Biochemist: The target is a WYL domain-containing protein from Streptomyces, possibly just one domain of it: MSVTVRLPENGLALARRILGTRIHDVSDAVNGSCTVVVRYPDIESVRQLLQFGDHIEVLTPETARKRISQLARDLVERHSTPAS

The binder is an antibody Fv, with its heavy chain (HC) and light chain (LC) each numbered sequentially: VH: QVQLTESGPGLVAPSQSLSITCTVSGFSLTSHYVHWVRQPPGKGLEWLVVIKSDSEKGYNSALKSRLSISKDNSKSQVFLKMNSLQTDDTAMYYCARGPVMEYWGQGTTLTVSS VL: DIELTQSPATLSVTPGDSVSLSCRASQSVDKALHWYQQKSHESPRLLIKYVNLLESGIPSRFSGSGSGTDFTLSINSVETEDFGMYFCQQNMDEPYTFGGGTKLEIK

Here is the predicted structure of the unmutated complex.
């Protein structure tokens, strides 16, 4: 599945190291941001994008946007209580 | 600087095959998609085919049986072939870099006529 | 195949007018909708990608909106250089179809 993300130009070098051959296209930067096409085998694999914190936005598809949002909410819930 | 340049035969007889080449510079074919798009005189744009970074391909549904695409990454060239040409295949043929077509060639005209 | 229907087919305006061009998809394309301009005897030029992201060098009088099936390209205060053809395109699913185009012409 193809996932299109927006990320800052200054994060592109790191994105290339993390994502590697999953990167299938990189736009020229506009106003300090690039769009990047990333290929994943399935929807669950998009969790790799969480490594970028709030420096990445999934543009398409909506299913990937929703999955990232849900994963973030789950992490917030998990870490809202003291460790046992 | 990114450039794409189409080269083709110009004039072809009906029932023959089209072979056109897109020569690219300023980027690697292993990092970007290349599309072919045509435009008949006075008409709109028709997407034909894409070859992707990993050489995966996608085709116009109506034309799939007549189209083939390939590339040579080391020569920075993309090749389009279209079989069984008819006069309504007369058009300007463009190559463009994408998945969103940020860069376009100047186009090459194909005329299909006896 | 995802069909893109552009309207109107022709839009006649005076420089200084503000206009909106419509693109409607036969099924959802999420935000995978892009706009191109083509002037006479020129190659198409990408204006806006992913609904509302302006390409480098595109004047800010151009803007895009929409999602799903209904999309709009807006030009605030049309200038003489803006006359030409406008095409939408989707890359959600193959084939990556274009709309039929809207001709923006001087009144």
């Amino acid at each position: 599945m193809s996932v299109t993300v927006r990320l800052p130009e200054n994060g592109l070098a790191l994105a290339r190291r993390i994502l590697g051959t999953r990167i299938h296209d990189v736009s020229d930067a506009v106003n300090g941001s690039c769009t990047v096409v990333v290929r994943y085998p399935d929807i669950e694999s998009v969790r790799q994008l969480l490594q970028f914190g709030d420096h990445i936005e999934v543009l398409t598809p909506e299913t990937a946007r929703k999955r990232i949002s849900q994963l973030a909410r789950d992490l917030v819930e998990r870490h809202s209580t003291p460790a046992s | 600087q990114v450039q794409l340049t189409e080269s083709g035969p110009g004039l072809v007889a009906p029932s023959q095959s089209l072979s056109i080449t897109c020569t690219v510079s300023g980027f690697s074919l292993t990092s970007h998609y290349v599309h072919w798009v045509r435009q008949p005189p006075g008409k709109g744009l028709e997407w034909l085919v894409v070859i992707k970074s990993d050489s995966e391909k996608g085709y116009n549904s109506a034309l799939k049986s007549r189209l083939s695409i390939s590339k040579d990454n080391s020569k920075s060239q993309v090749f389009l072939k279209m079989n069984s040409l008819q006069t309504d295949d007369t058009a300007m043929y463009y190559c463009a870099r994408g998945p969103v077509m940020e860069y376009w060639g100047q186009g090459t005209t194909l005329t299909v006529s006896s | 195949d995802i069909e893109l229907t552009q309207s109107p087919a022709t839009l006649s305006v005076t420089p200084g007018d503000s206009v909106s061009l419509s693109c409607r998809a036969s099924q959802s394309v999420d935000k995978a909708l892009h706009w191109y301009q083509q002037k006479s005897h020129e190659s198409p030029r990408l204006l806006i990608k992913y609904v509302n992201l302006l390409e480098s060098g595109i004047p800010s009088r151009f803007s895009g909106s929409g999602s799903g099936t209904d999309f709009t390209l807006s030009i605030n205060s049309v200038e003489t250089e803006d006359f030409g053809m406008y095409f939408c395109q989707q890359n959600m699913d193959e084939p990556y179809t274009f709309g039929g185009g809207t001709k923006l012409e001087i009144k």

How does it sit?

Structural biologist: The structures and binding outcomes are all predictions, with no affinity measurements behind them. The Fv covers several strands and neighboring loops. HC Y33, S53 and D54 gather around target H24, while HC E56 and R97 form salt bridges with target R39 and D28, respectively. LC K49 hydrogen-bonds to target S27 and T35, LC Y50 lies against target T4, T35 and L59, and LC D30 reaches the helix at target E62.

Biochemist: What does HC S53→T in CDR-H2 do?

Structural biologist: Predicted affinity is about the same. Threonine still leans on target H24 but lacks serine's hydrogen bond to its backbone. HC Y33 gains a hydrogen bond to that histidine and HC D54 loses touch with it, so the changes may cancel. The start remains the working design.

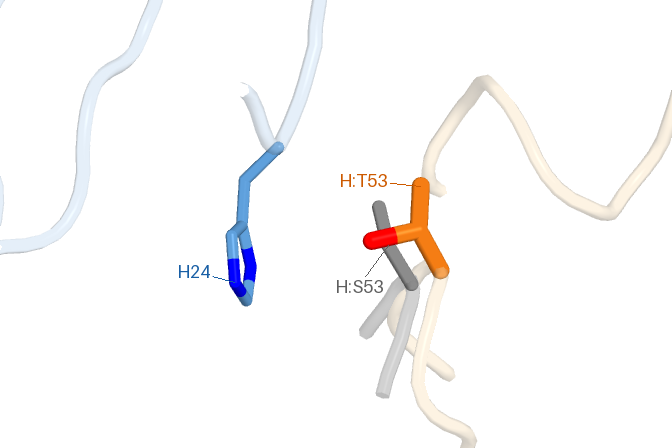
HC S53→T beside target H24, with the old side chain gray, the new one orange and target residues blue. The close-ups each come from a single predicted structure, whose polar contacts are dashed; some don't hold up in repeat predictions, and the text doesn't count them.

Biochemist: And HC Y33→F, in CDR-H1?

Structural biologist: It is disfavored by the calculation. Tyrosine rests against target H24, whereas with phenylalanine the complex cannot be placed reliably. Only a hydroxyl is removed, which suggests that this polar patch suits a ring able to hydrogen-bond. Tyrosine stays.

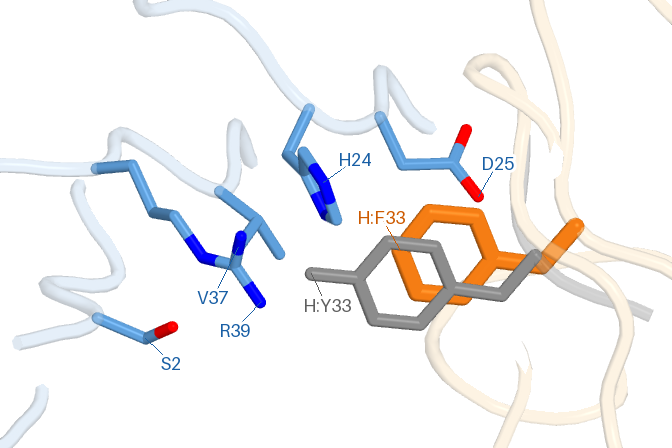
HC Y33→F with target S2, H24, D25, V37 and R39.

Biochemist: What about HC E102→H/LC S56→I?

Structural biologist: The calculation is essentially indifferent. In CDR-H3, glutamate contacts target S27 and sits near the like charge of D28; histidine only grazes D28. In CDR-L2, serine brushes target V30, and isoleucine brushes A29 too. HC Y33 gains hydrogen bonds to target H24 and R39, and LC D30 meets target P61, but LC Y50 leaves target L59. Neither mutation is kept.

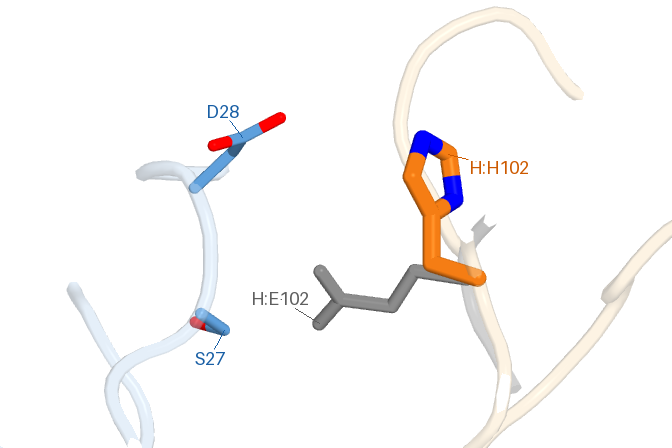
HC E102→H with target S27 and D28.

Biochemist: How does HC R97→Y fare in CDR-H3?

Structural biologist: It is expected to reduce affinity greatly. Arginine pairs with target D28, and neutral tyrosine cannot replace that salt bridge. The variant has no dependable binding mode, so the charge pair is probably an anchor. We keep arginine.

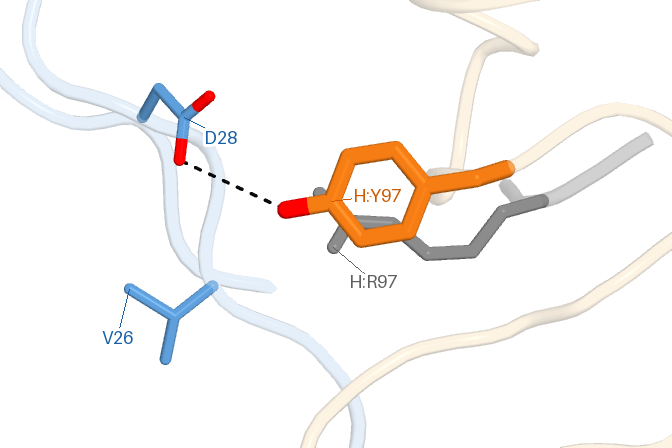
HC R97→Y with target V26 and D28.

Biochemist: And its neighbor, HC G98→L?

Structural biologist: Predicted affinity is far lower. Glycine makes only glancing contact with target D25, and the leucine variant yields no trustworthy pose. So slight a contact explains little; the loop may need glycine's backbone freedom or small size. Glycine remains.

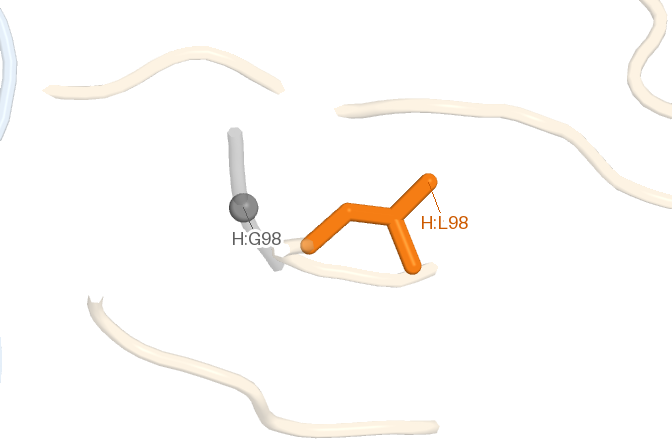
HC G98→L laid onto the earlier design's pose, with no target residue close enough to draw.

Biochemist: What happens with HC E56→P/LC L53→H?

Structural biologist: The pair is computed to be strongly unfavorable, and the docking becomes uncertain. Proline removes the CDR-H2 salt bridge to target R39 and constrains the backbone. Histidine puts a polar ring where the CDR-L2 leucine lies against target R6. Either could be responsible, and both are dropped.

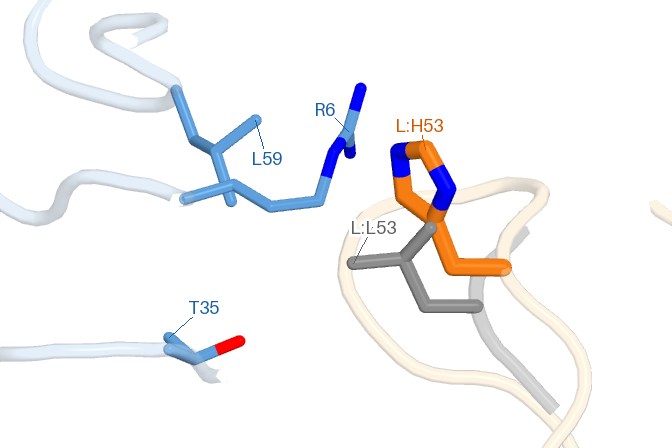
LC L53→H with target R6, T35 and L59.

Biochemist: What of LC K31→R, in CDR-L1?

Structural biologist: This is favored by the calculation. Both side chains only skim target L59 and T60, so direct contacts do not explain it. LC Y50 now also contacts target T60, and HC E102 moves away from target S27 and the repelling D28, hinting at a small reseating. Arginine enters the working design.

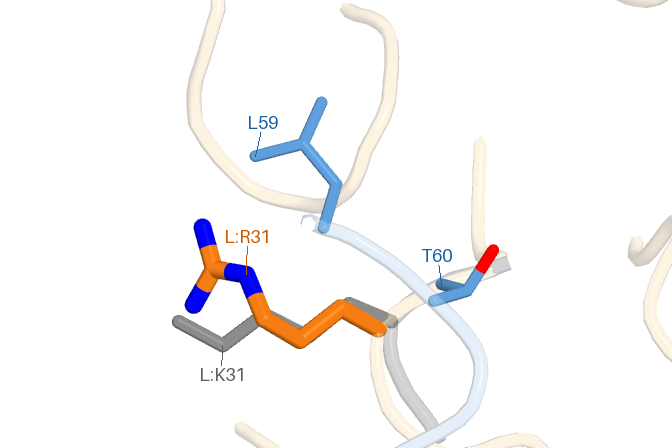
LC K31→R with target L59 and T60.

Biochemist: On that background, what does HC P99→Y do?

Structural biologist: It is expected to enhance affinity and is carried forward. Like proline, tyrosine lies against target D25 and V37, but this CDR-H3 position now also makes a backbone hydrogen bond to D25. Proline has no amide hydrogen to donate, which may account for the gain, along with tyrosine's broader surface. HC H32 switches its hydrogen bond from the target V26 backbone to D25, and HC E102 returns beside target S27 and D28.

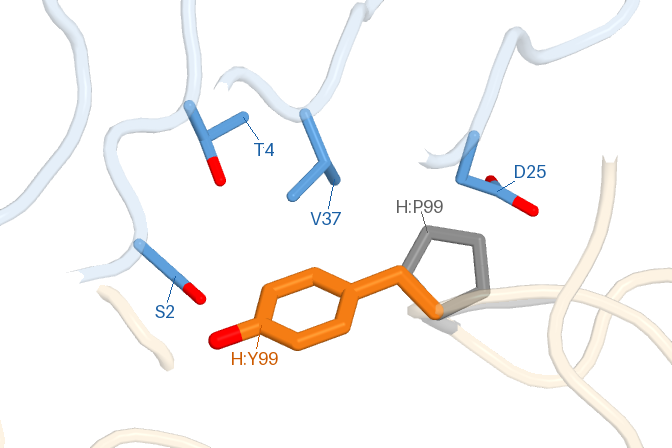
HC P99→Y with target S2, T4, D25 and V37.

Biochemist: How does HC S53→T behave in this new setting?

Structural biologist: Again, predicted affinity hardly moves. This time threonine preserves both the packing and the backbone hydrogen bond at target H24. HC Y33 gains a hydrogen bond to that residue, while LC L53 loses contact with target R6. Either small hydroxyl side chain seems acceptable, and serine stays.

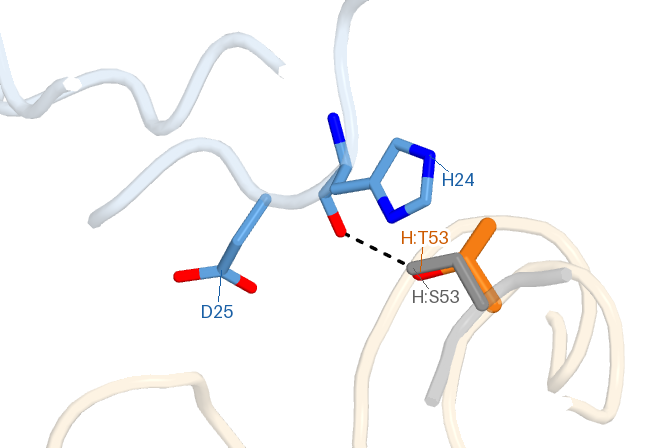
HC S53→T with target H24 and D25.

Biochemist: And LC D30→H, in CDR-L1?

Structural biologist: The calculation strongly disfavors it. Histidine, like aspartate, touches target E62 and hydrogen-bonds to its backbone. The visible loss is elsewhere, between HC H32 and target D25, and hardly explains so large a drop. A carboxylate may suit the exposed backbone of this helix better, but that is conjecture. Aspartate is retained.

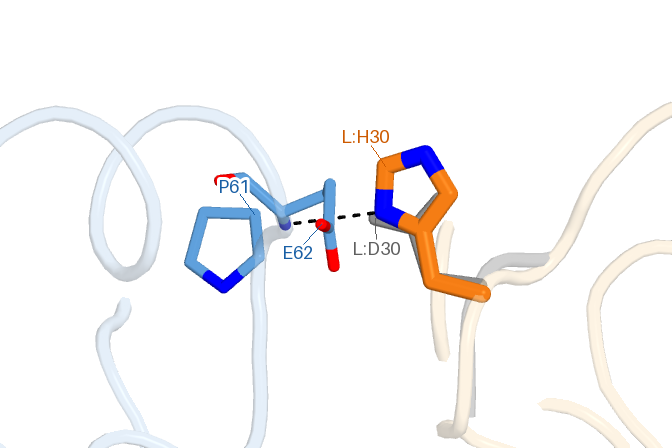
LC D30→H with target P61 and E62.

Biochemist: What comes of HC S31→Q/HC K52→D?

Structural biologist: Predicted affinity is higher, and both join the working design. In CDR-H2, lysine places a positive charge near target R39. Aspartate turns that repulsion into a salt bridge, and also nestles against target H24 and hydrogen-bonds to it. In CDR-H1, glutamine skirts target H24, D25 and V26 just as serine does, while nearby HC Y33 gains contact with target D25. The charge reversal is the likelier cause, though this trial cannot separate the two.

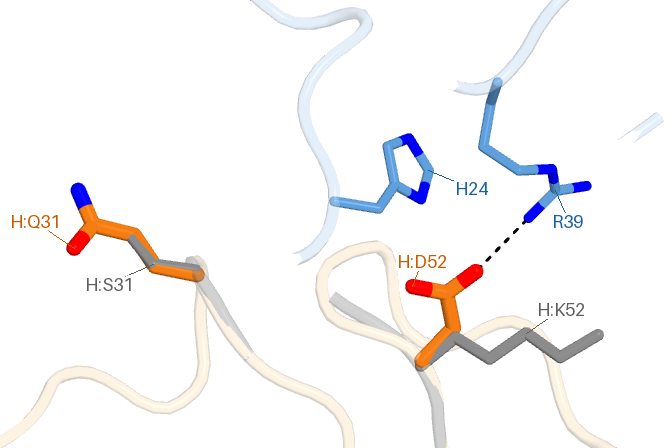
HC S31→Q/HC K52→D with target H24 and R39.

Biochemist: How about HC E102→Y/LC R31→L?

Structural biologist: Together they are computed to be unfavorable. Tyrosine keeps the contact with target S27 and removes the like charge near D28, while leucine skims target L59 and T60 as arginine does. The contacts offer no clear explanation. Losing the positive charge at LC 31 might matter, but so might the added bulk at HC 102. The working design is unchanged.

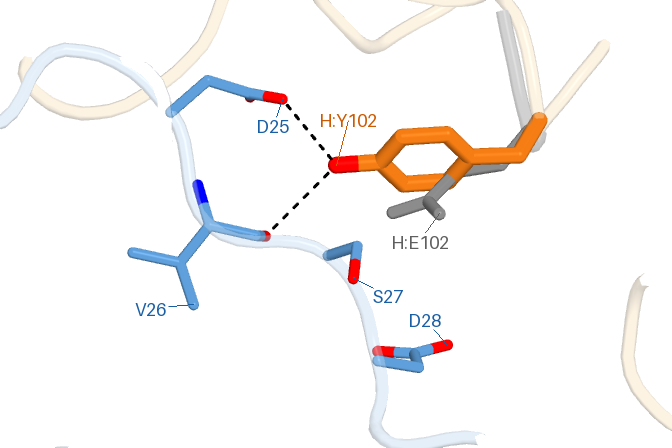
HC E102→Y with target D25, V26, S27 and D28.

Biochemist: And HC D54→S/HC G98→V?

Structural biologist: They are expected to reduce affinity sharply. Aspartate sits against target H24 and glycine just reaches target D25; after the mutations, no convincing arrangement emerges. Given the leucine result, I suspect valine distorts or crowds CDR-H3, although serine may contribute. Neither is adopted.

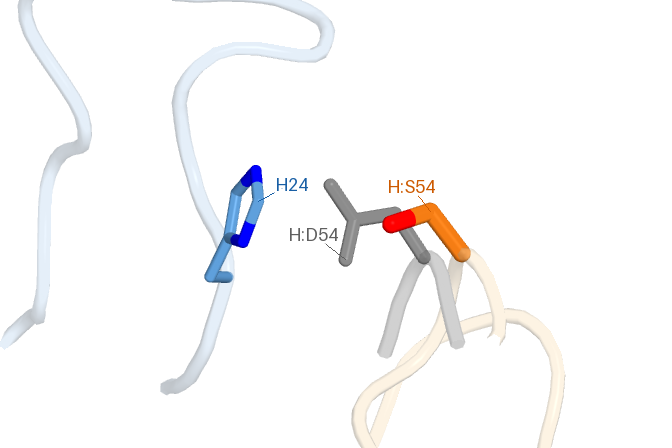
HC D54→S laid onto the earlier design's pose, with target H24.

Biochemist: What does LC D30→E/LC R31→K give?

Structural biologist: Predicted affinity is roughly level. Glutamate keeps the hydrogen bond to the target E62 backbone and adds packing against that residue. Lysine brushes target T60 but no longer L59. Both charges are conserved, and since arginine was favored over lysine earlier, opposing effects could be hidden here. Aspartate and arginine stay.

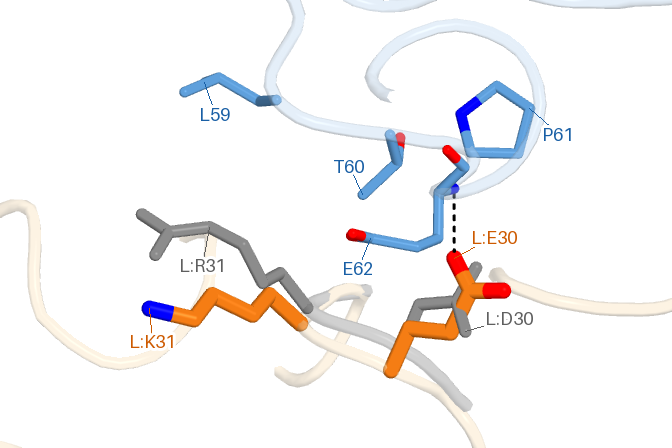
LC D30→E/LC R31→K with target L59, T60, P61 and E62.

Biochemist: What about HC Y99→S/LC Y50→R?

Structural biologist: The combination is heavily disfavored by the calculation, leaving the binding geometry unresolved. HC Y99 covers target D25 and V37, a surface serine is too small to match. LC Y50, in CDR-L2, hydrogen-bonds to target T4 and spreads over T4, T35, L59 and T60, an uncharged patch that probably suits a ring better than arginine. The blame cannot be divided, and both tyrosines remain.

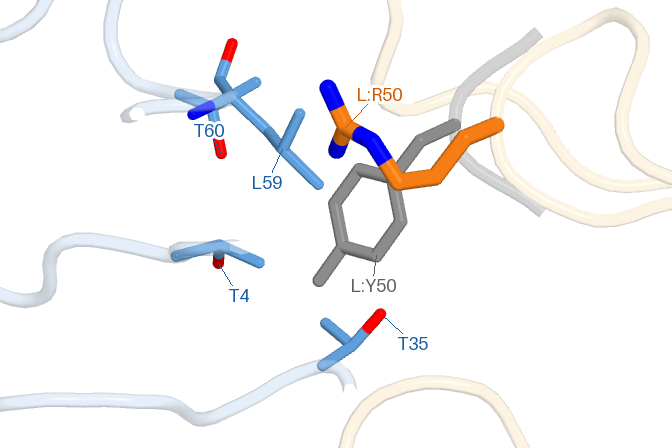
LC Y50→R with target T4, T35, L59 and T60.

Biochemist: Which design comes out best overall?

Structural biologist: The one carrying HC S31→Q/HC K52→D/HC P99→Y/LC K31→R. Its predicted affinity is far higher than the start's, and its interface is modelled with confidence. Its sequence is: VH: QVQLTESGPGLVAPSQSLSITCTVSGFSLTQHYVHWVRQPPGKGLEWLVVIDSDSEKGYNSALKSRLSISKDNSKSQVFLKMNSLQTDDTAMYYCARGYVMEYWGQGTTLTVSS VL: DIELTQSPATLSVTPGDSVSLSCRASQSVDRALHWYQQKSHESPRLLIKYVNLLESGIPSRFSGSGSGTDFTLSINSVETEDFGMYFCQQNMDEPYTFGGGTKLEIK

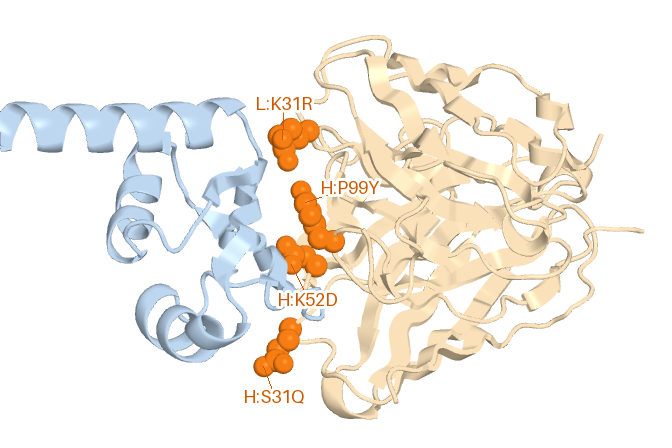
The final complex, with the target pale blue, the binder pale orange and side chains that differ from the start as orange spheres.

Biochemist: So what does this target want from a binder?

Structural biologist: The predictions favor matched charges around tyrosines that lie against the strands. Target D28 calls for arginine at HC 97, and target R39 appears best served by acids at HC 52 and 56. Target H24 suits tyrosine at HC 33, with serine or threonine at HC 53. Tyrosine at HC 99 covers target D25 and V37, and tyrosine at LC 50 covers the patch around target T4 and L59. Near the helix, the calculation prefers an acid at LC 30 and leans toward arginine at LC 31. The evidence for HC 52, HC 56 and LC 50 comes only from paired mutations.

The predictions argue against replacing the glycine at HC 98 with a bulky residue, removing the hydroxyl at HC 33, putting histidine at LC 30 or giving up the salt bridge to target D28. A positive charge beside target R39 also looks best avoided, whereas neither trial that removes the like charge at HC 102 by mutation brings a predicted gain.